Nanobody designs against a Nitrosotenuis ChsH2 zinc ribbon protein

The target was a ChsH2 rubredoxin-like zinc ribbon domain-containing protein from Nitrosotenuis.

Target sequence: MRFEDELKKGSFIVGRCPKCHITVWPPSDFCTKCFEKLEYSPITQPGVLIEWSSKEGKVFGIVEFEQTVRVIGALAGSPSFNVGQKMIIQECGYENSPIFLFYPDSS

Starting nanobody, numbered sequentially: QVQLVESGGGLVQPGGSLRLSCAASGFTFSRRTMSWVRQAPGEGFEWVSSIGRLGRIIDGDSAKGRFTTSRDDAKNTLYLQMSNLQPEDTGVYYCATVEYSPFSGASESWGQGTQVTVSS

This is the structural model for those sequences.
Amino acid sequence: MRFEDELKKGSFIVGRCPKCHITVWPPSDFCTKCFEKLEYSPITQPGVLIEWSSKEGKVFGIVEFEQTVRVIGALAGSPSFNVGQKMIIQECGYENSPIFLFYPDSS
Amino acid sequence: QVQLVESGGGLVQPGGSLRLSCAASGFTFSRRTMSWVRQAPGEGFEWVSSIGRLGRIIDGDSAKGRFTTSRDDAKNTLYLQMSNLQPEDTGVYYCATVEYSPFSGASESWGQGTQVTVSS
Repeated sequence: MRFEDELKKGSFIVGRCPKCHITVWPPSDFCTKCFEKLEYSPITQPGVLIEWSSKEGKVFGIVEFEQTVRVIGALAGSPSFNVGQKMIIQECGYENSPIFLFYPDSS
Repeated sequence: QVQLVESGGGLVQPGGSLRLSCAASGFTFSRRTMSWVRQAPGEGFEWVSSIGRLGRIIDGDSAKGRFTTSRDDAKNTLYLQMSNLQPEDTGVYYCATVEYSPFSGASESWGQGTQVTVSS
């Protein structure tokens, strides 16, 4: 399973160990703790905003999913952001690195 | 220069429908995430929905089940089909576009809005 191809299709797919219950990204074939074969599925949303910054009116941050997977991306859909707020993935992609656009979870 | 012009607002009775349009120019429409945002009188802005470059639609809670967002890249036009409108949907509806990159984050540009009034 190639995570780059899934990101290009708009899918954020992670590995999940059915025995250890850890989430692995980038996904591998086997769990590094117990060597069980990983199961693959979409990441659970929403994530949690860990930190954010703004430069010249452009906003980006780090979002944590499933308490272990942290990714950087662009932030939009609000005039301001608070650490700890819930975020959802509007778009993802891959261009030499993972690309994410996050919006606030409005629920 | 980015230009976004909303139209299609008006007065409608509760339970009615409206279709909003947003004509876009000054950027490559097909490569941008587009959004609808609204503002009720005396309230802050509320994100209504967004549609990505690849056609993925994400709806806010207010839109889910009632509003349908679409885009026509050949016409550089964003649409919002609203159904079962209620008085709390009254407000100014803005079209917005997002520019972002992995190295510089995101910024938004907004139109001037179109008024939607739901009243009996």

All structures and binding effects were predicted rather than measured, and could be mistaken.

The first design made Ile58→Leu in the binder's CDR2, where isoleucine lay against target Ile88 and Gln90. It was predicted to bind tighter than the start and became the working design. Leucine kept both contacts and added target Tyr103, probably because branching farther from the backbone suited this patch.

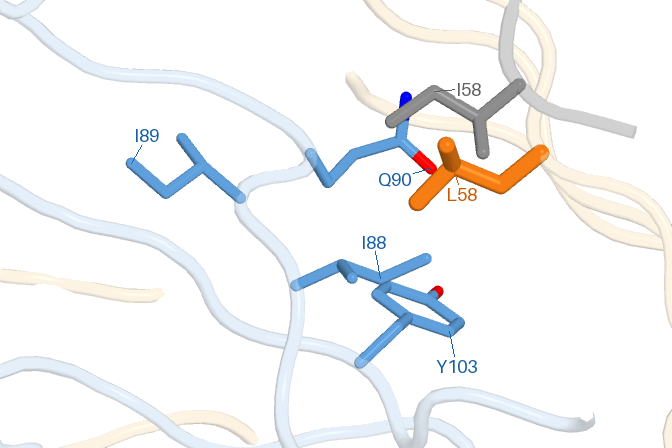
Ile58→Leu by target Ile88, Gln90 and Tyr103, with the old side chain gray, the new one orange and target residues blue. The close-ups each come from a single predicted structure, whose polar contacts are dashed; the text goes by what most predictions agree on, which may be fewer bonds.

Leu54→Phe and Arg56→Leu in CDR2 came with Ser104→Asp in CDR3. Leu54 had grazed target Lys9 and Gly10, Arg56 had hydrogen-bonded to target Ile89 and Gln90, and Ser104 had brushed target Lys58 and Phe60. Carrying all three, the modelled complex appeared more stable, and they were kept. Phe54 settled against Lys9 and Gly10, Leu56 retained its packing and backbone bond with Gln90, and Asp104 only skimmed Lys58. The ring's broader surface may have helped, though no substitution was isolated here.

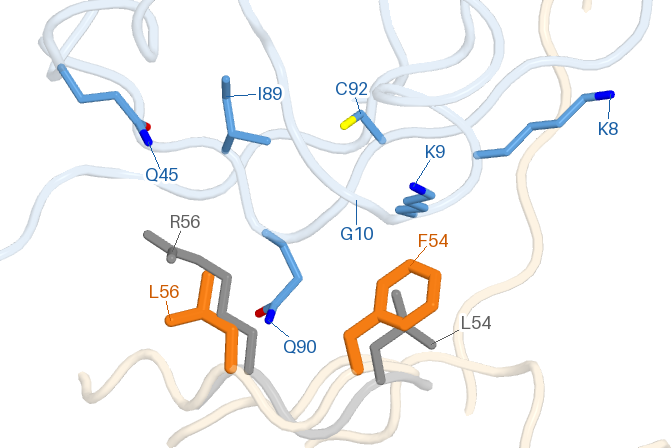
Leu54→Phe and Arg56→Leu near target Lys9, Gly10, Ile89 and Gln90.

Phe54→Thr replaced the ring resting on target Lys9 and Gly10. With it, the nanobody ended up a weaker predicted binder than the working design. Threonine made no lasting contact, suggesting that it was too short to reach this helix end.

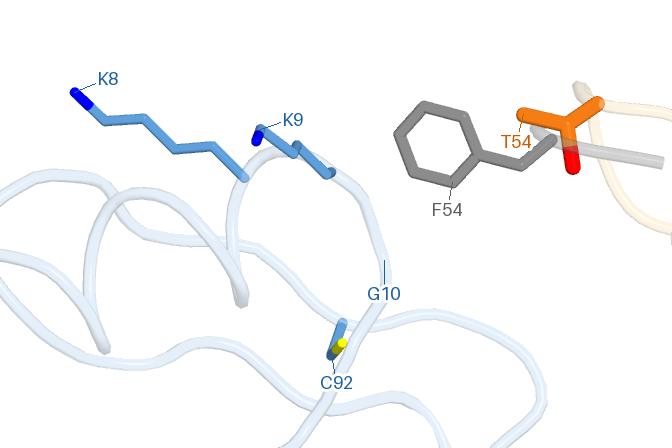
Phe54→Thr beside target Lys9 and Gly10.

Tyr100→Phe removed a CDR3 hydroxyl. The tyrosine had touched target Ala74, Glu91, Ile99 and Leu101 and hydrogen-bonded to Glu91. The substitution was a likely improvement in the prediction and was carried forward. The ring lost the bond, kept its packing and also met the target's own Phe100, so nonpolar contact seemed to matter most here.

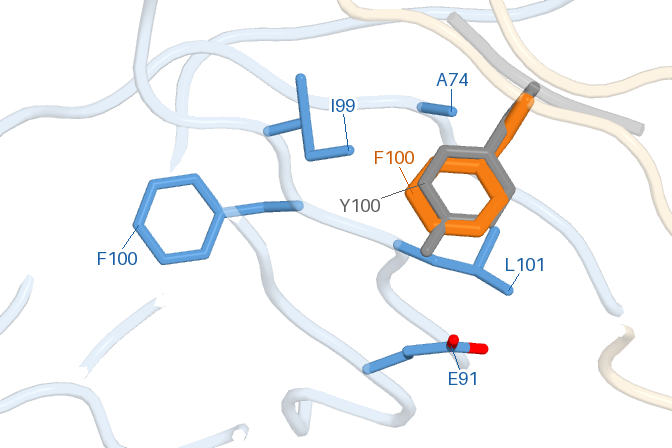
Tyr100→Phe among target Ala74, Glu91, Ile99, Phe100 and Leu101.

Glu108→Tyr changed a CDR3 residue that only brushed target Ala76 and Tyr103. Against the working design, the variant was predicted to bind far more weakly. It could not be placed reliably on the target, and the glutamate's slight contacts did not explain why.

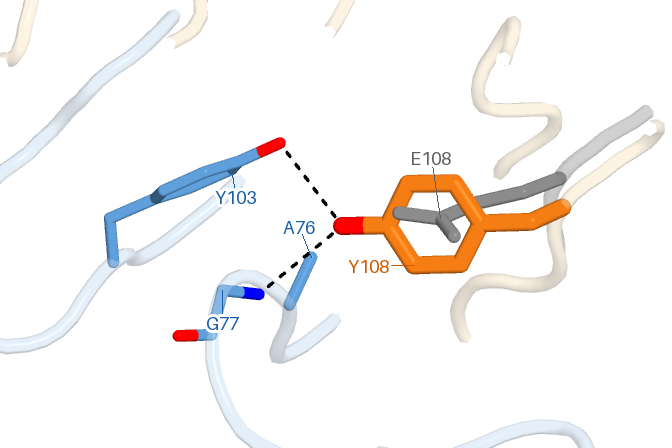
Glu108→Tyr near target Ala76, Gly77 and Tyr103.

The next design combined two reversions, Leu56→Arg and Leu58→Ile, with Pro102→Ile in CDR3. The leucines had lain against target Gln90, Leu58 also against Ile88 and Tyr103, and the proline against target Ile99. The prediction flagged it as probably much looser than the working design. Arg56 regained its bond to the Ile89 backbone but did not pack against Gln90, Ile58 lost Tyr103, and Ile102 only grazed Ile99 and its neighbours. Thinner packing was a plausible shared cause.

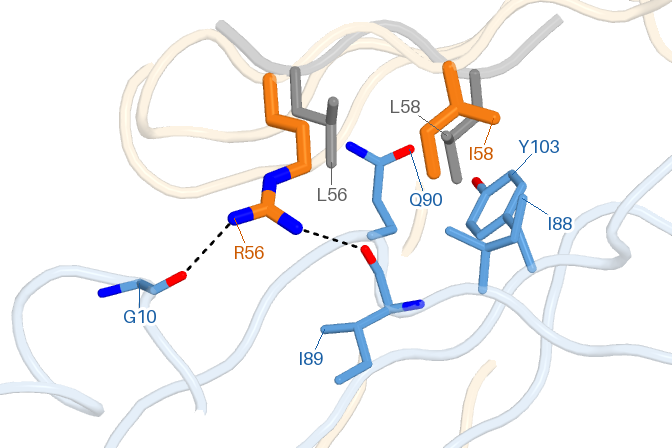
Leu56→Arg and Leu58→Ile by target Ile88, Ile89, Gln90 and Tyr103.

Leu58→Tyr put a ring where leucine met target Ile88, Gln90 and Tyr103. The modelled complex appeared far less stable than the working design's. No dependable binding arrangement emerged, perhaps because the site needed leucine's particular shape.

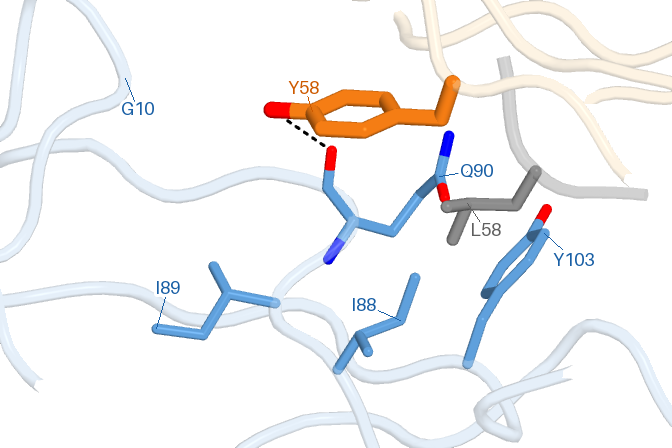
Leu58→Tyr by target Ile88, Gln90 and Tyr103.

Leu56→Tyr replaced a residue that held target Gln90 through packing and a backbone hydrogen bond. The nanobody came out a much weaker predicted binder. Only the backbone bond survived, while binder Phe54 lost target Lys9 and binder Lys64 lost target Ser106. The bulky ring may have unsettled the surrounding interface.

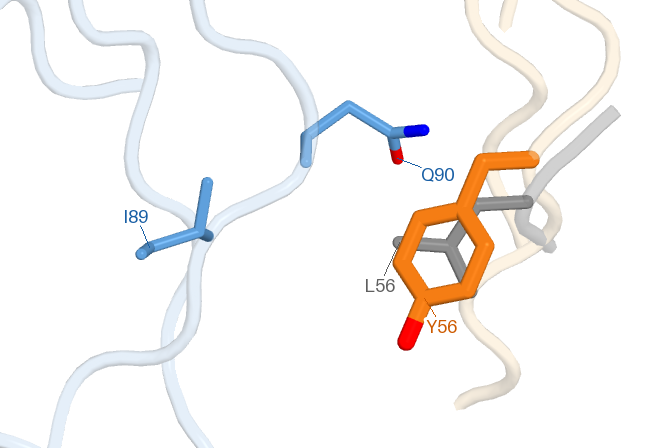
Leu56→Tyr beside target Ile89 and Gln90.

Thr33→Val in CDR1 was combined with Glu99→Asn and Pro102→Ile in CDR3. Thr33 had touched target Gln90 and Leu101 and hydrogen-bonded to Glu91, binder Glu99 had no steady partner, and Pro102 lay against target Ile99. The set was computed to be a likely improvement and became the working design. Val33 traded the bond for packing against Glu91, Asn99 stayed free, and Ile102 kept Ile99. Binder Asp104 also formed a salt bridge with target Lys58, and binder Arg53 a backbone bond with Glu91. These may have contributed, but the credit could not be divided.

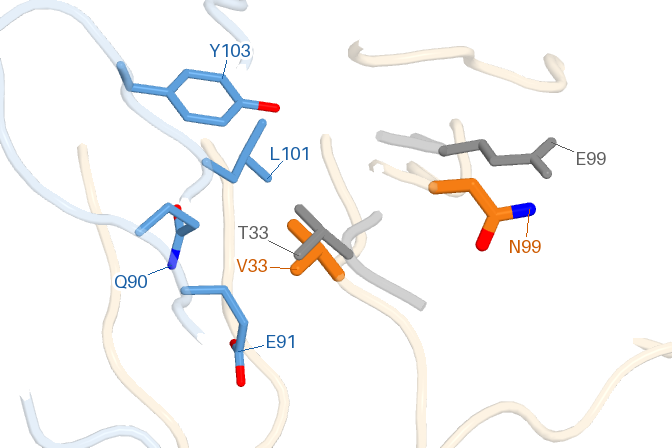
Thr33→Val and Glu99→Asn, with target Gln90, Glu91 and Leu101.

Ala106→Trp enlarged a CDR3 residue that skimmed target Ala74, Leu75, Ala76 and Leu101. Compared with the working design, predicted binding was far weaker. Tryptophan lay against target Lys58, Phe60 and Ala74 and made a backbone bond to Lys58, but binder Asp104 lost its salt bridge. The added bulk may have disturbed the loop.

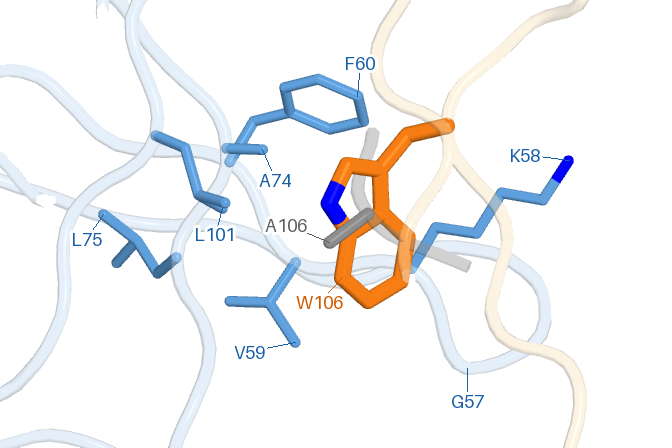
Ala106→Trp near target Lys58, Phe60 and Ala74.

Phe100→Tyr restored the hydroxyl to the binder ring lying against target Glu91, Ile99, Phe100 and Leu101. In the prediction it was probably indistinguishable from the working design, which kept phenylalanine. A hydrogen bond replaced the packing against Glu91, apparently an even trade, so phenylalanine's earlier advantage seemed to depend on the surrounding sequence.

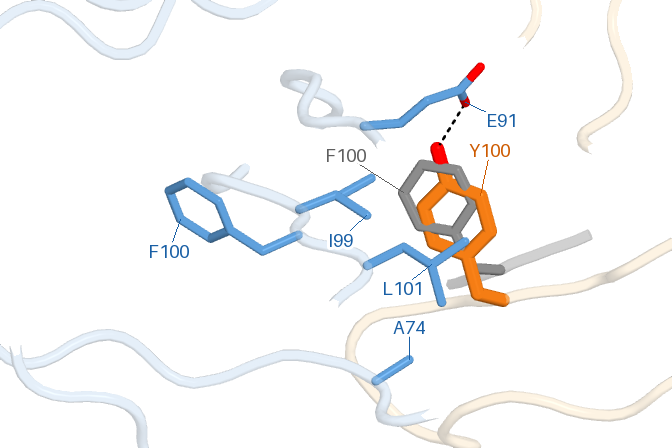
Phe100→Tyr among target Glu91, Ile99, Phe100 and Leu101.

Glu108→Tyr was tried again in the newer working design, where the glutamate only grazed target Tyr103. The modelled complex appeared less stable. Tyrosine merely brushed target Ala76, Gly77 and Tyr103, and binder Trp47 lost target Pro104, so the ring seemed to offer little in return.

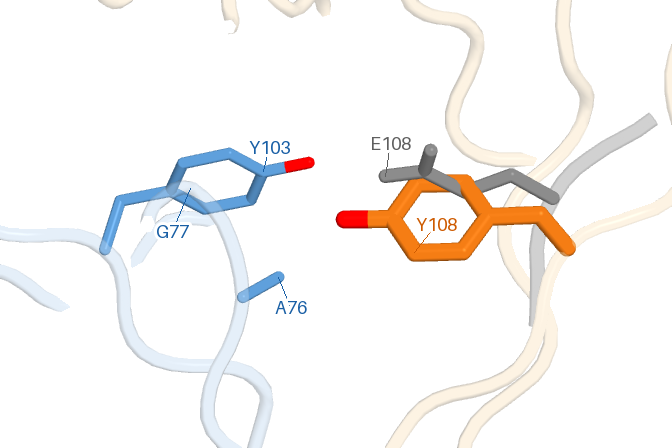
Glu108→Tyr with target Ala76, Gly77 and Tyr103.

Ile51→Phe enlarged a CDR2 residue in marginal contact with target Gln90. It left the nanobody a far weaker predicted binder, with an uncertain position on the target. This residue usually faces into the nanobody's core, where a ring might distort CDR2.

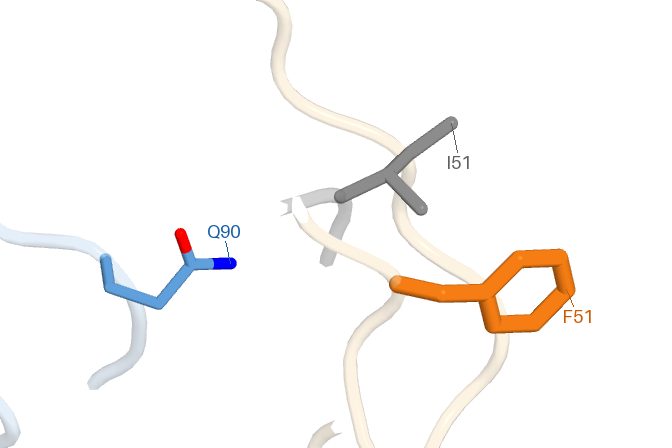
Ile51→Phe near target Gln90.

Ile51→Ser made the same residue, at the edge of target Gln90, small and polar. The prediction pointed to a large setback. Serine still grazed Gln90, so target contacts did not explain the loss. Both replacements were consistent with isoleucine supporting the loop from within.

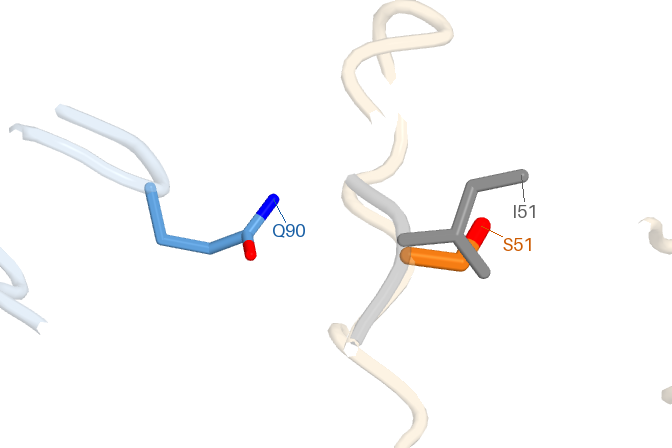
Ile51→Ser near target Gln90.

Glu108→Asn removed the charge from the residue skimming target Tyr103. Set against the working design, the variant was predicted to bind more weakly. Asparagine found no steady partner, and the contacts gave little clue to the cause.

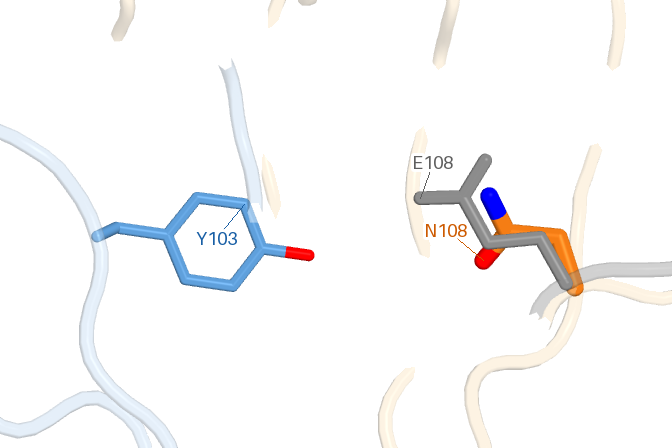
Glu108→Asn near target Tyr103.

Val33→Ile, Leu58→Pro and Gly105→Lys came together. Val33 had lain against target Gln90, Glu91 and Leu101, Leu58 against target Ile88, Gln90 and Tyr103, and Gly105 had brushed target Phe60 and Ala74. The design was flagged as probably far looser, and its modelled placement was unreliable. Proline could have disrupted the backbone, or either larger side chain could have crowded the interface.

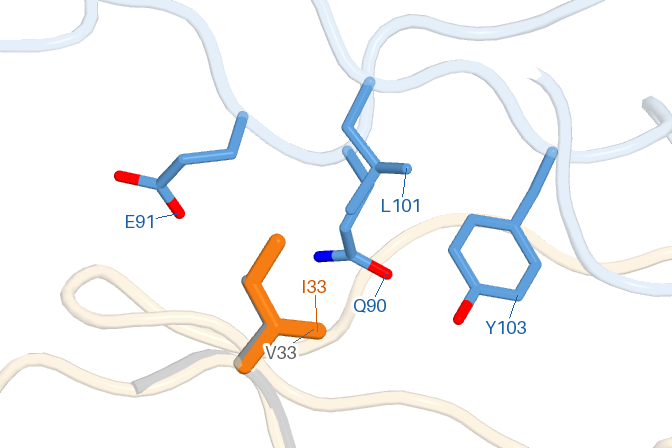
Val33→Ile laid onto the earlier design's pose, by target Gln90, Glu91 and Leu101.

Leu58→Met offered an unbranched side chain where leucine met target Ile88, Gln90 and Tyr103. The computed complex appeared much less stable and had no well-defined arrangement. With isoleucine and tyrosine also faring less well than leucine, shape seemed to count beyond hydrophobicity.

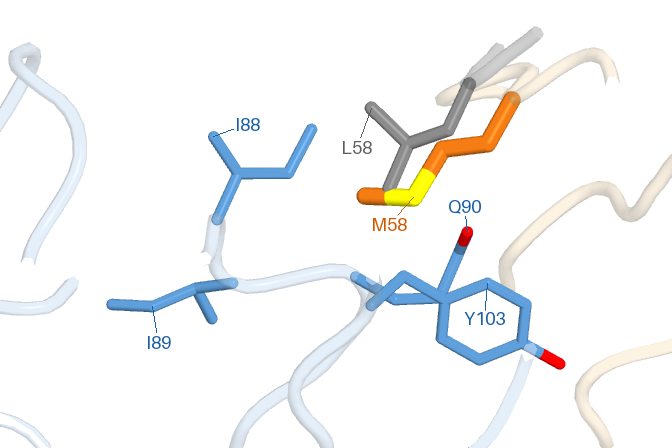
Leu58→Met by target Ile88, Gln90 and Tyr103.

Glu108→Leu made the residue grazing target Tyr103 nonpolar. The nanobody ended up a much weaker predicted binder than the working design. Leucine made no lasting target contact. Every replacement here had removed a negative charge, hinting at an electrostatic or loop-shaping role for glutamate.

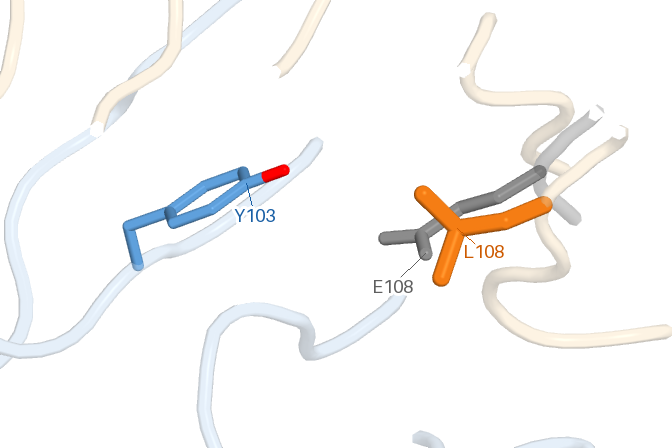
Glu108→Leu near target Tyr103.

Phe100→Lys, Ile102→Val and Asp104→Arg altered CDR3 together. Binder Phe100 had covered target Glu91, Ile99, Phe100 and Leu101, Ile102 had touched target Ile99, and Asp104 had paired with target Lys58. The combination was a large predicted setback. The binder shifted: Lys100 had no steady contact, Val102 moved to target Ala74, Arg104 only skimmed target Lys58 and Phe60, and binder Phe54 left its site. Losing the ring and placing a positive charge near Lys58 were both plausible causes.

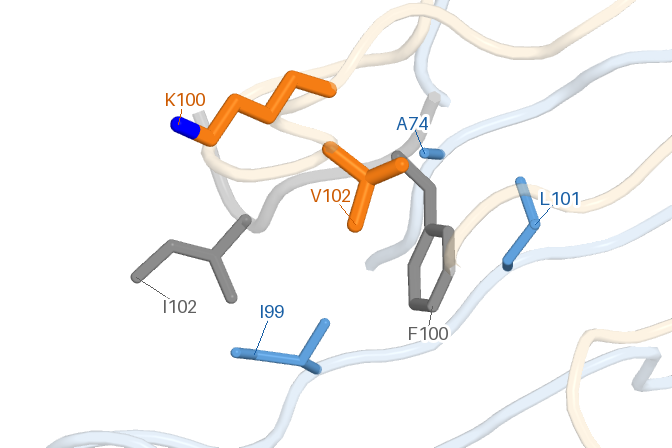
Phe100→Lys and Ile102→Val by target Ala74, Ile99 and Leu101, with the old binder laid onto the new pose.

The best design overall carried Thr33→Val, Leu54→Phe, Arg56→Leu, Ile58→Leu, Glu99→Asn, Tyr100→Phe, Pro102→Ile and Ser104→Asp. It had a confidently modelled interface and was predicted to bind far better than the start.

Final sequence: QVQLVESGGGLVQPGGSLRLSCAASGFTFSRRVMSWVRQAPGEGFEWVSSIGRFGLILDGDSAKGRFTTSRDDAKNTLYLQMSNLQPEDTGVYYCATVNFSIFDGASESWGQGTQVTVSS

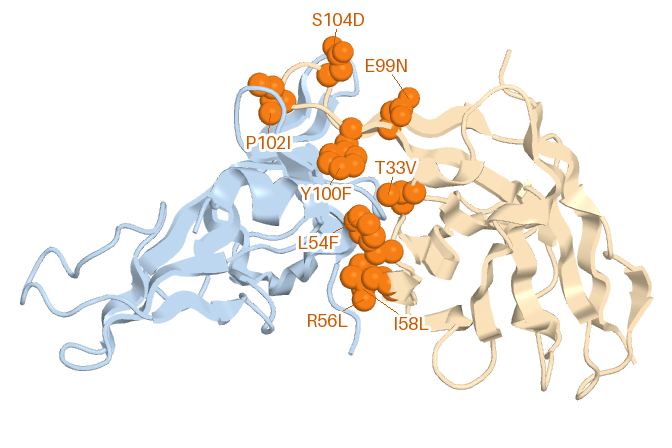
The final complex, with the target pale blue, the binder pale orange and side chains differing from the start as orange spheres.

The predictions favored close, mostly nonpolar packing across the target's strands. On the binder, that meant leucine at 58 against target Ile88, Gln90 and Tyr103, leucine at 56 against Gln90, and either phenylalanine or tyrosine at 100 over target Ile99 and Leu101. Phenylalanine at 54 covered target Lys9 and Gly10. Val33 and Ile102 fitted this pattern, though neither was tested alone. Polar support came from binder Ser50 with target Gln90, Arg53 with target Glu91, Lys64 with target Ser106 and Asp104 with target Lys58, while binder Trp47 lay against target Tyr103.

The predictions disfavored tyrosine at binder position 56, tryptophan at 106, threonine at 54, every alternative tried at 58, and the combination that made CDR3 more positive at 100 and 104. They also favored leaving binder Ile51 and Glu108 alone, although both hardly met the target.